# Design review: a nanobody against a Bacillaceae thioredoxin

The starting design is a 116-residue nanobody that sits mainly on the surface loops of a thiol-disulfide isomerase/thioredoxin from Bacillaceae. All structures and shifts in binding described here are computed, not measured.

Target sequence: MELKKVTLEEAKEGIEQKRLYFLYLYGTNCSVCHALLPQVEDVLKDFPQITREKLNVHEIPEAAGAFSVFTIPVLLLYVNGKESIREARFVNIESFRSSLNRIVTLLD

Starting nanobody: QLQLVESGGGLVQAGGSLRLSCTASGSIYSGGWFRQGPGKEREFVAYIFGDDPGAYYADSVKGRFTISRDNAKNTLYLQMNSLKSEDTAVYYCAAVPPNSKDEGVWGKGTRVTVSS

Folding the sequences together gives this model.
Amino acid sequence: MELKKVTLEEAKEGIEQKRLYFLYLYGTNCSVCHALLPQVEDVLKDFPQITREKLNVHEIPEAAGAFSVFTIPVLLLYVNGKESIREARFVNIESFRSSLNRIVTLLD
Amino acid sequence: QLQLVESGGGLVQAGGSLRLSCTASGSIYSGGWFRQGPGKEREFVAYIFGDDPGAYYADSVKGRFTISRDNAKNTLYLQMNSLKSEDTAVYYCAAVPPNSKDEGVWGKGTRVTVSS
Repeated sequence: MELKKVTLEEAKEGIEQKRLYFLYLYGTNCSVCHALLPQVEDVLKDFPQITREKLNVHEIPEAAGAFSVFTIPVLLLYVNGKESIREARFVNIESFRSSLNRIVTLLD
Repeated sequence: QLQLVESGGGLVQAGGSLRLSCTASGSIYSGGWFRQGPGKEREFVAYIFGDDPGAYYADSVKGRFTISRDNAKNTLYLQMNSLKSEDTAVYYCAAVPPNSKDEGVWGKGTRVTVSS
């Protein structure tokens, strides 16, 4: 399940319209972002109910202001339009998995 | 607790140049410039991400503005050339220190007015 690359407008629509919406904020020249992405994709395989998209802030720098992104990578989960997970920069992938599992369990 | 002090704003003719400075109380990992024009929302201008050798610019300033940094002085610069009336705004510096995950801090802003 690869993350679909989206525009800023598409990301805003996803946040408003999806019950569970995940956004990966990355950059073209960010080697940490590219190394982390397969691990994020692997975690999300266990959560097929979560819409998952990615946004390249190097291509769309306005997204830095829109999502208060001061470092990359950033992992965002929105639940009913509200930001509920934010992991940034020094991401612990198992902590991210645990947070997703807790939120999904509470929403069942 | 990083503190940012902007300077270099002022009144300048269209077509002119101005250099803004943002001096931090400590090291900067990521940082950049945002602006808010009269009656408008704050918008992105230029940014340097800490894990990235490149600089990034809003389309409206690309080719005219250059962001740079001096690590020895903990200072970000914004060189603004070929200024236009639509560049009139309060310019804000934002930065993240090396030990912060994503908590950015803002300066108080410096006013730039571009006259015709």

Numbering runs sequentially along each chain and follows no antibody scheme. Binder residues Y47, A94, V96 and W106 gather around target F70. The binder's CDR3 loop hydrogen-bonds through its backbone to target R89 and T71, while its K101 and D102 form salt bridges with target E87 and R86. In and around CDR2, binder F49, D52 and Y56 meet target H58, and framework residue F44 rests on target P61 and E62.

Each candidate is built from, and compared with, the best design so far, called the parent.

## Around target R89 and F70

S100N changes a binder serine whose backbone hydrogen-bonds to target R89. Evaluated for its effect on binding, it is predicted to be neutral. Asparagine keeps the same bond, which needs no particular side chain, and the parent stays.

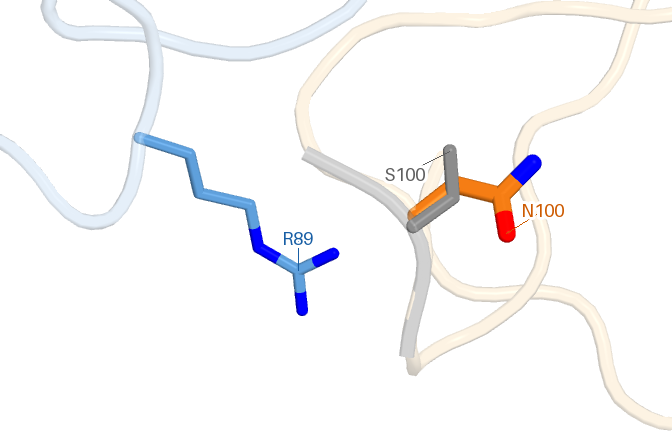
S100N beside target R89, with the old side chain in gray, the new one in orange and target residues in blue. These views use one predicted model apiece and draw its polar contacts as dashes; only those that persist from model to model count as bonds in the text.

Y47W replaces a tyrosine that lies against target F70 and hydrogen-bonds to its backbone. The predicted call: essentially no effect on binding. Tryptophan makes both contacts, and binder F34 now touches target G65. Either ring seems able to do the job, and Y47 is retained.

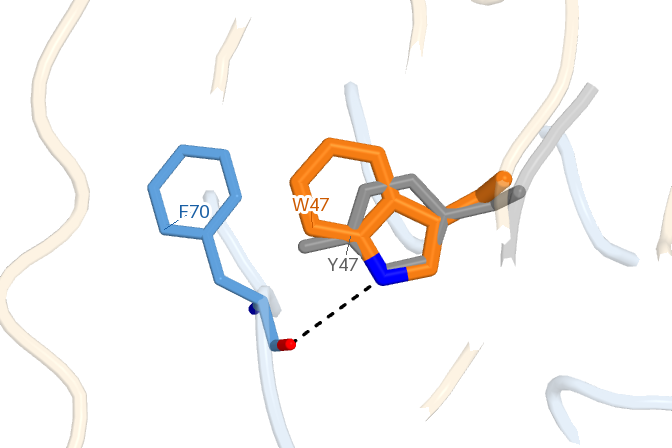
Y47W with target F70.

Y29W enlarges a CDR1 ring that rests on target T71 and R89. The candidate is expected to roughly equal the parent in binding and is not kept. Tryptophan stays on R89 but leaves T71, suggesting that the T71 contact is dispensable.

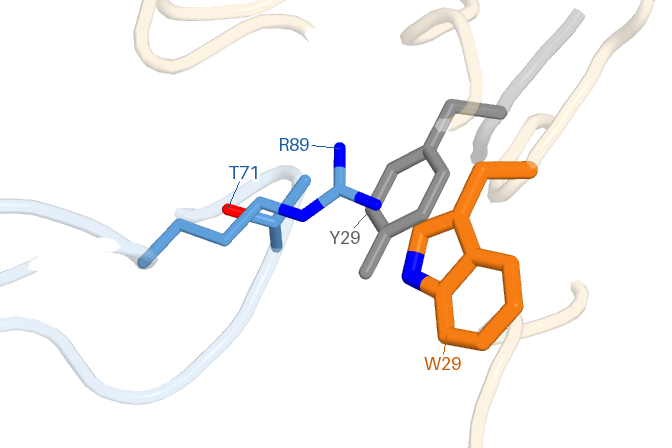
Y29W with target T71 and R89.

S100W puts a bulky ring on the residue whose backbone bonds to target R89. The modelled grip is looser than before. No reliable pose emerges, so contacts cannot explain the loss, though the loop may have trouble accommodating so large a side chain.

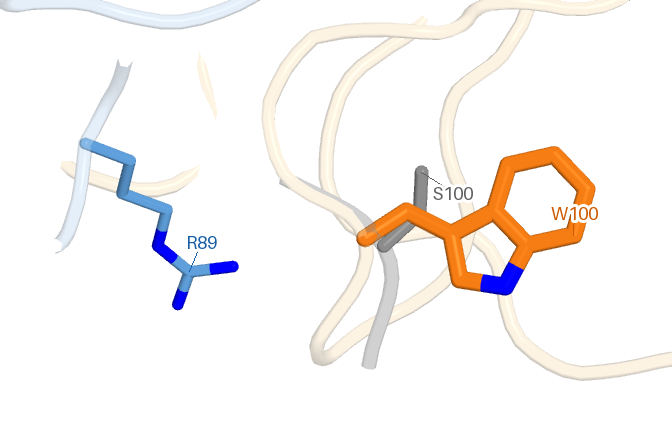
S100W near target R89.

## The F70 pocket and its rim

Y56T and A94E come together, replacing a tyrosine lying on target H58 and P61 and an alanine touching target F70. The computed verdict on binding is strongly unfavorable. The candidate cannot be placed with confidence. Removing a ring and burying a charge beside phenylalanine are both plausible costs, but their shares cannot be separated.

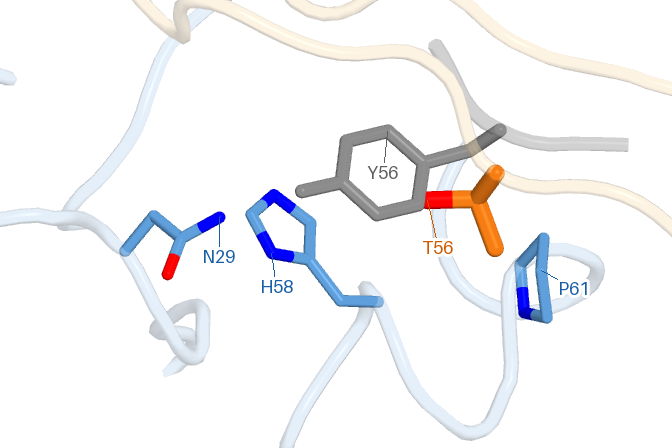
Y56T with target N29, H58 and P61.

G104A adds a methyl group to a CDR3 glycine that only grazes target F70. The prediction is that it enhances binding. Alanine now sits against the F70 ring, probably filling a small hydrophobic gap and perhaps steadying the loop. Although binder D52 loses its hydrogen bond to target H58, this candidate becomes the parent.

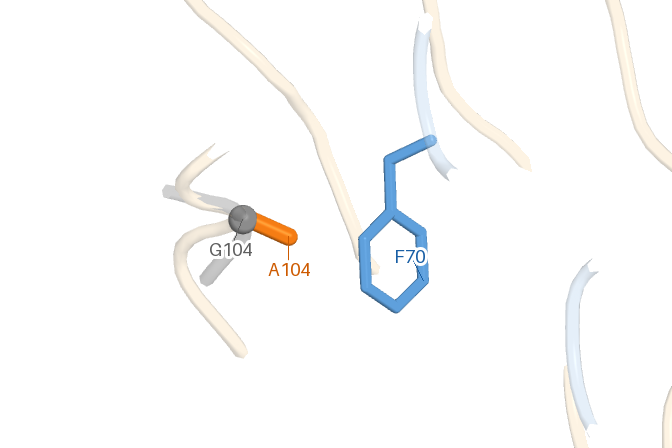
G104A beside target F70.

D102Y and A104W introduce two large rings. In this parent, D102 hydrogen-bonds to target F70 and T71, touches F70 and A88, and pairs with R86, while binder A104 contacts F70. The candidate is expected to fall far short of the parent in binding. There is no trustworthy pose to inspect, but either ring could overcrowd the space around F70.

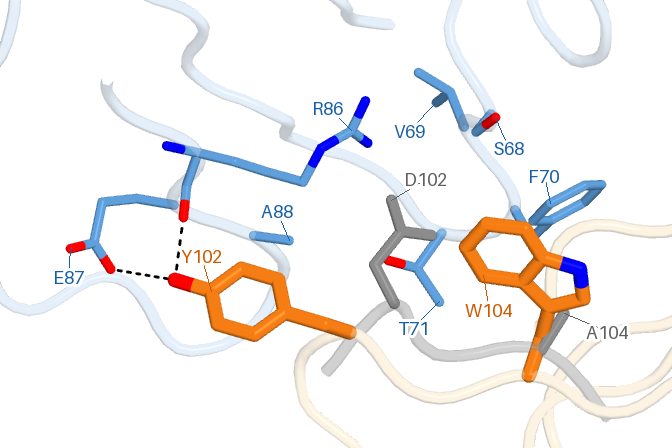
D102Y and A104W with target S68 through T71 and R86 through A88.

## The loops facing R89

Y29L swaps the ring on target T71 and R89 for a branched aliphatic side chain. Its predicted hold is looser than the parent's. Leucine keeps only the R89 contact, and binder D52 regains its bond to target H58. Tryptophan also left T71 without penalty, so the likelier cost is the loss of a flat aromatic face against the arginine.

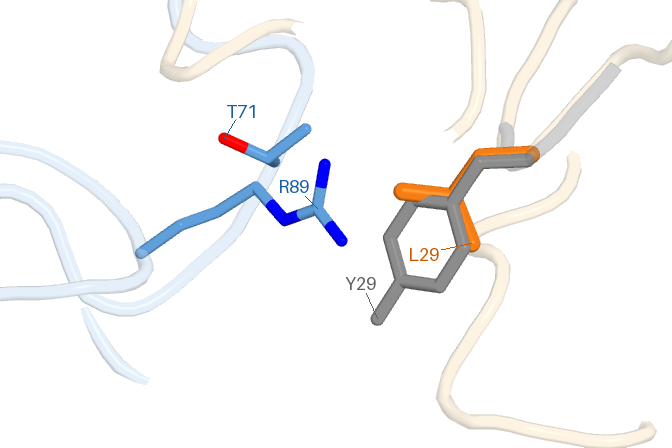
Y29L with target T71 and R89.

Y29E puts an acid in place of the same tyrosine on target T71 and R89. The call on predicted binding is unfavorable. Glutamate touches R89 and forms a salt bridge with it, and the bond from binder D52 to target H58 returns. Charge pairing apparently does not make up for the ring, perhaps because glutamate is costly to strip of water. Y29 stays.

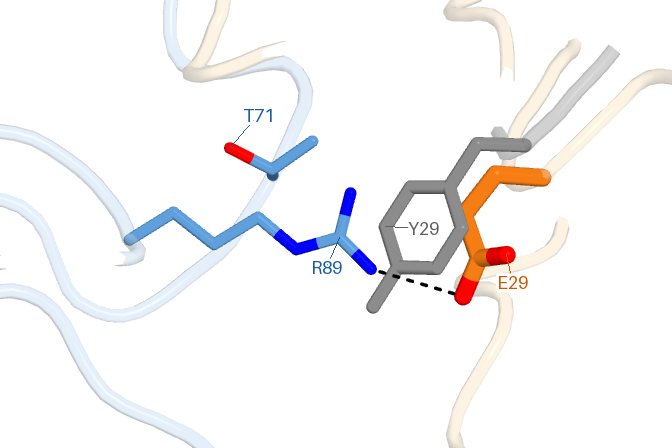
Y29E with target T71 and R89.

P98Y replaces a proline whose backbone bonds to target R89. The predicted call: binding is about the same. The bond survives and the ring finds no new partner, consistent with a position that works through its main chain. The parent keeps proline.

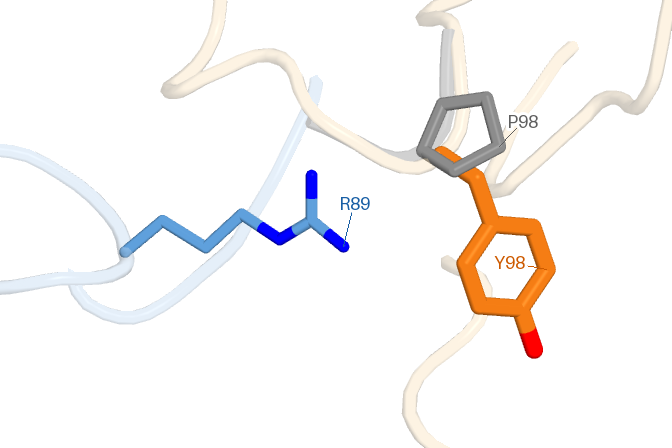
P98Y near target R89.

## The H58 and I72 surface

F49M and Y56A remove two binder rings. F49 lies on target V57, H58, F70 and I72, while Y56 hydrogen-bonds to H58 and covers H58 and P61. Given both changes, binding is expected to fall short of the parent's. Methionine shifts to target F70 and T71, and alanine reaches only P61. Binder D51 also leaves target I72, although D52 recovers its H58 bond. Lost aromatic cover over H58 is a likely cause, with neither change isolated.

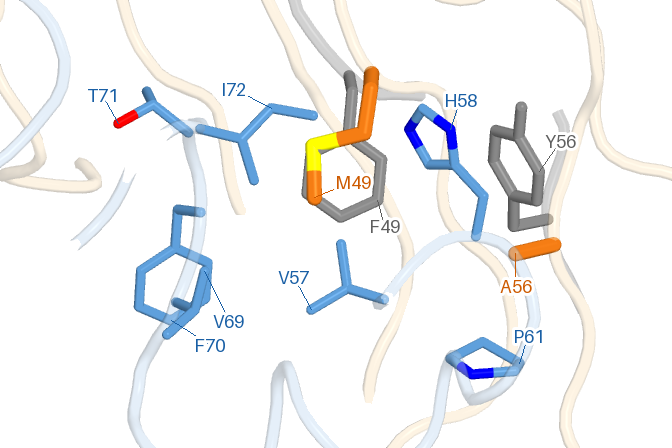
F49M and Y56A with target V57, H58, P61 and V69 through I72.

D51S trims a CDR2 aspartate that touches target I72. The modelled grip is tighter than before. Serine contacts both C30 and I72 on the target, and binder D52 trades its packing against H58 for a hydrogen bond. A small neutral residue probably suits these nonpolar neighbors better than a carboxylate. D51S joins G104A in the parent.

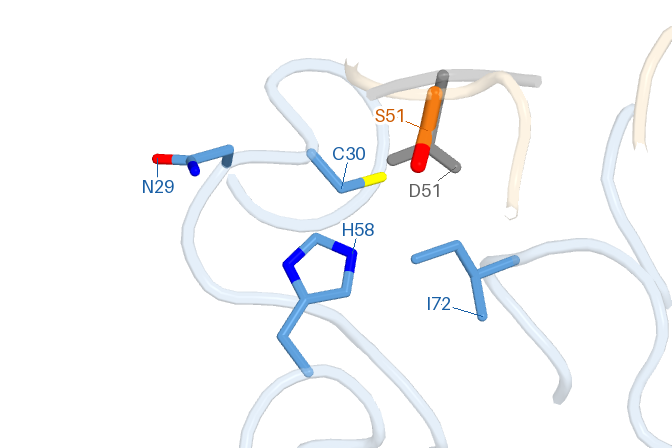
D51S with target N29, C30, H58 and I72.

F49M is paired with S100K, changing the ring now on target V57 and H58 and the serine bonded to target R89. The computed effect on binding is strongly unfavorable. Methionine moves to target T71 and I72, while lysine keeps the backbone bond. Binder S51 loses target C30 and I72, and binder F44 loses E62. Disturbed CDR2 packing and a positive charge near R89 could each contribute.

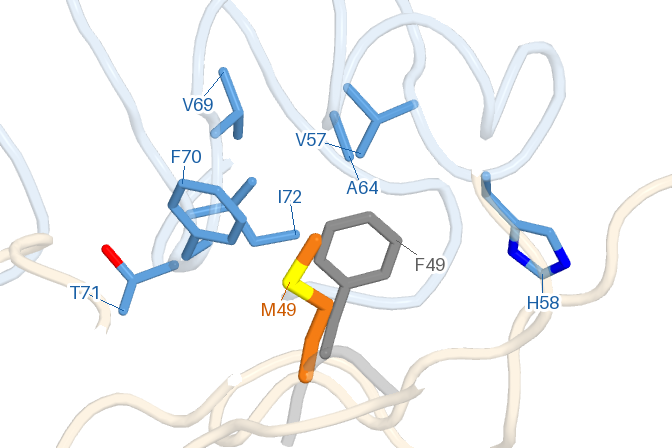
F49M with target V57, H58, A64 and V69 through I72.

## CDR3 between the F70 loop and the R86 strand

D102S removes an acid that, in this parent, forms a salt bridge with target R86 and touches A88. The prediction is that it does little to binding. Serine merely brushes target F70, T71 and A88, while binder F49 gains contact with target A64. The salt bridge appears to be worth little on balance, and the parent is unchanged.

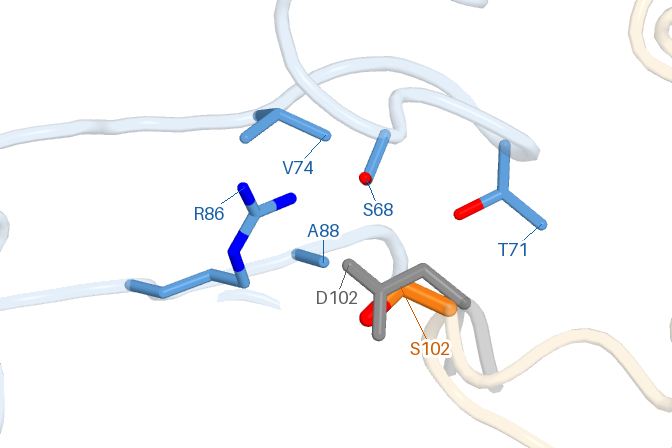
D102S with target S68, T71, V74, R86 and A88.

S100Q and D102N put amides in place of the serine bonded to target R89 and the aspartate on target R86 and A88. The candidate is expected to surpass the parent in binding. Q100 keeps the backbone bond. N102 gives up the salt bridge, but hydrogen-bonds to the backbone of target S68, F70 and T71 and to the T71 side chain, and nestles against F70 and A88. Elsewhere, binder F49 gains target A64 and binder S51 loses I72.

An amide can both donate and accept hydrogen bonds, which may suit this stretch of target backbone. Neither change is tested alone, however, so the credit belongs to the pair. Both carry forward.

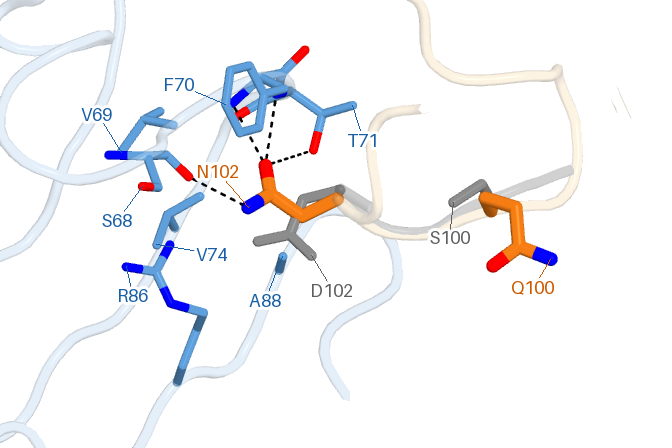
D102N and S100Q with target S68 through T71, V74, R86 and A88.

## The edges of the interface

N99H changes a binder asparagine in only glancing contact with target R89. The predicted grip is not appreciably tighter or looser. Histidine just skims target R89 and F90, probably too lightly to matter, and is not adopted.

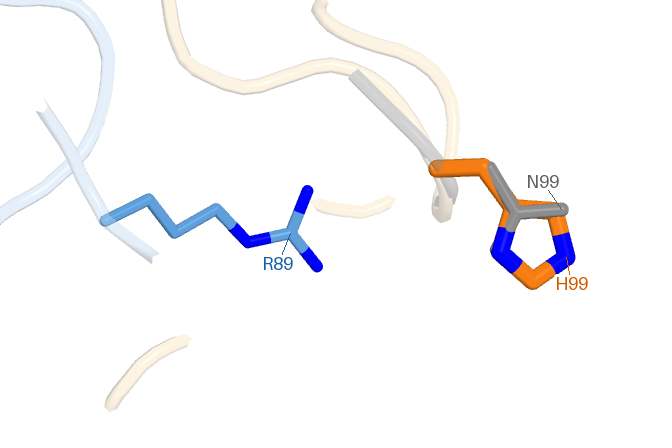
N99H near target R89.

S30D and Y56W alter a serine that hydrogen-bonds to the backbone of target F70 and a tyrosine that bonds to target N29 and H58 while lying on H58 and P61. The call on predicted binding is strongly unfavorable. The nanobody takes a different pose, with D30 paired to target R89 and W56 against target V32, A35, L36 and Q39. These contacts seem a poor substitute for the original fit, and either change could drive the move.

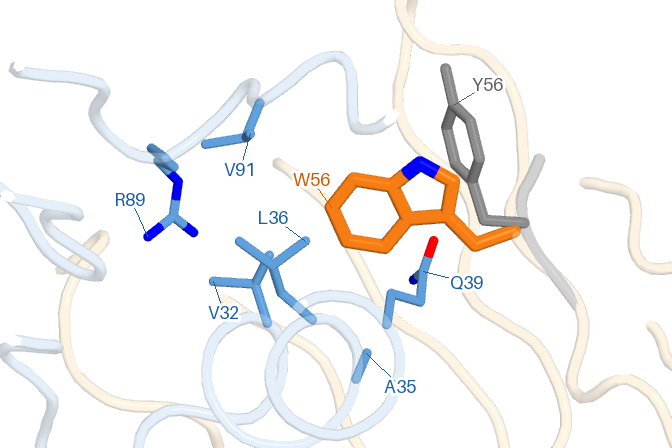
Y56W, with the old binder laid onto the new pose, alongside target V32, A35, L36, Q39, R89 and V91.

## The whole interface

The best design carries D51S, S100Q, D102N and G104A. It is predicted to bind far better than the start, and its interface is modelled with confidence.

Final nanobody: QLQLVESGGGLVQAGGSLRLSCTASGSIYSGGWFRQGPGKEREFVAYIFGSDPGAYYADSVKGRFTISRDNAKNTLYLQMNSLKSEDTAVYYCAAVPPNQKNEAVWGKGTRVTVSS

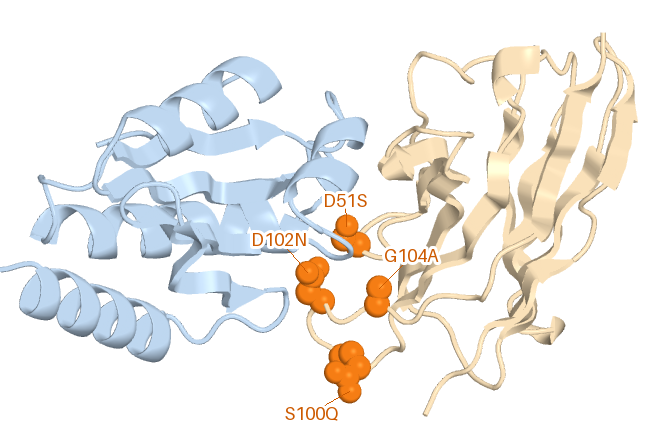
The final complex, with the target in pale blue, the binder in pale orange and side chains that differ from the start as orange spheres.

The predictions favor a snug hydrophobic enclosure for target F70, built from binder F34, Y47, V96 and W106 and completed by a small alanine at 104. Beside it, they favor N102 bonding to the target's loop backbone, at least in company with Q100. Target R89 is best met by an aromatic ring at binder position 29 and by the backbone at 98 and 100, with some freedom of side chain from 98 through 100. Around target H58, the preferred binder keeps F49 and Y56 and has a small neutral residue at 51.

The predictions argue against leucine or glutamate at binder position 29 and tryptophan at 100. On the less direct evidence of paired changes, they also discourage crowding the F70 pocket with large rings, placing acids at 30 or 94 or lysine at 100, and replacing F49 or Y56. Overall, they favor close fit and backbone hydrogen bonds over added salt bridges.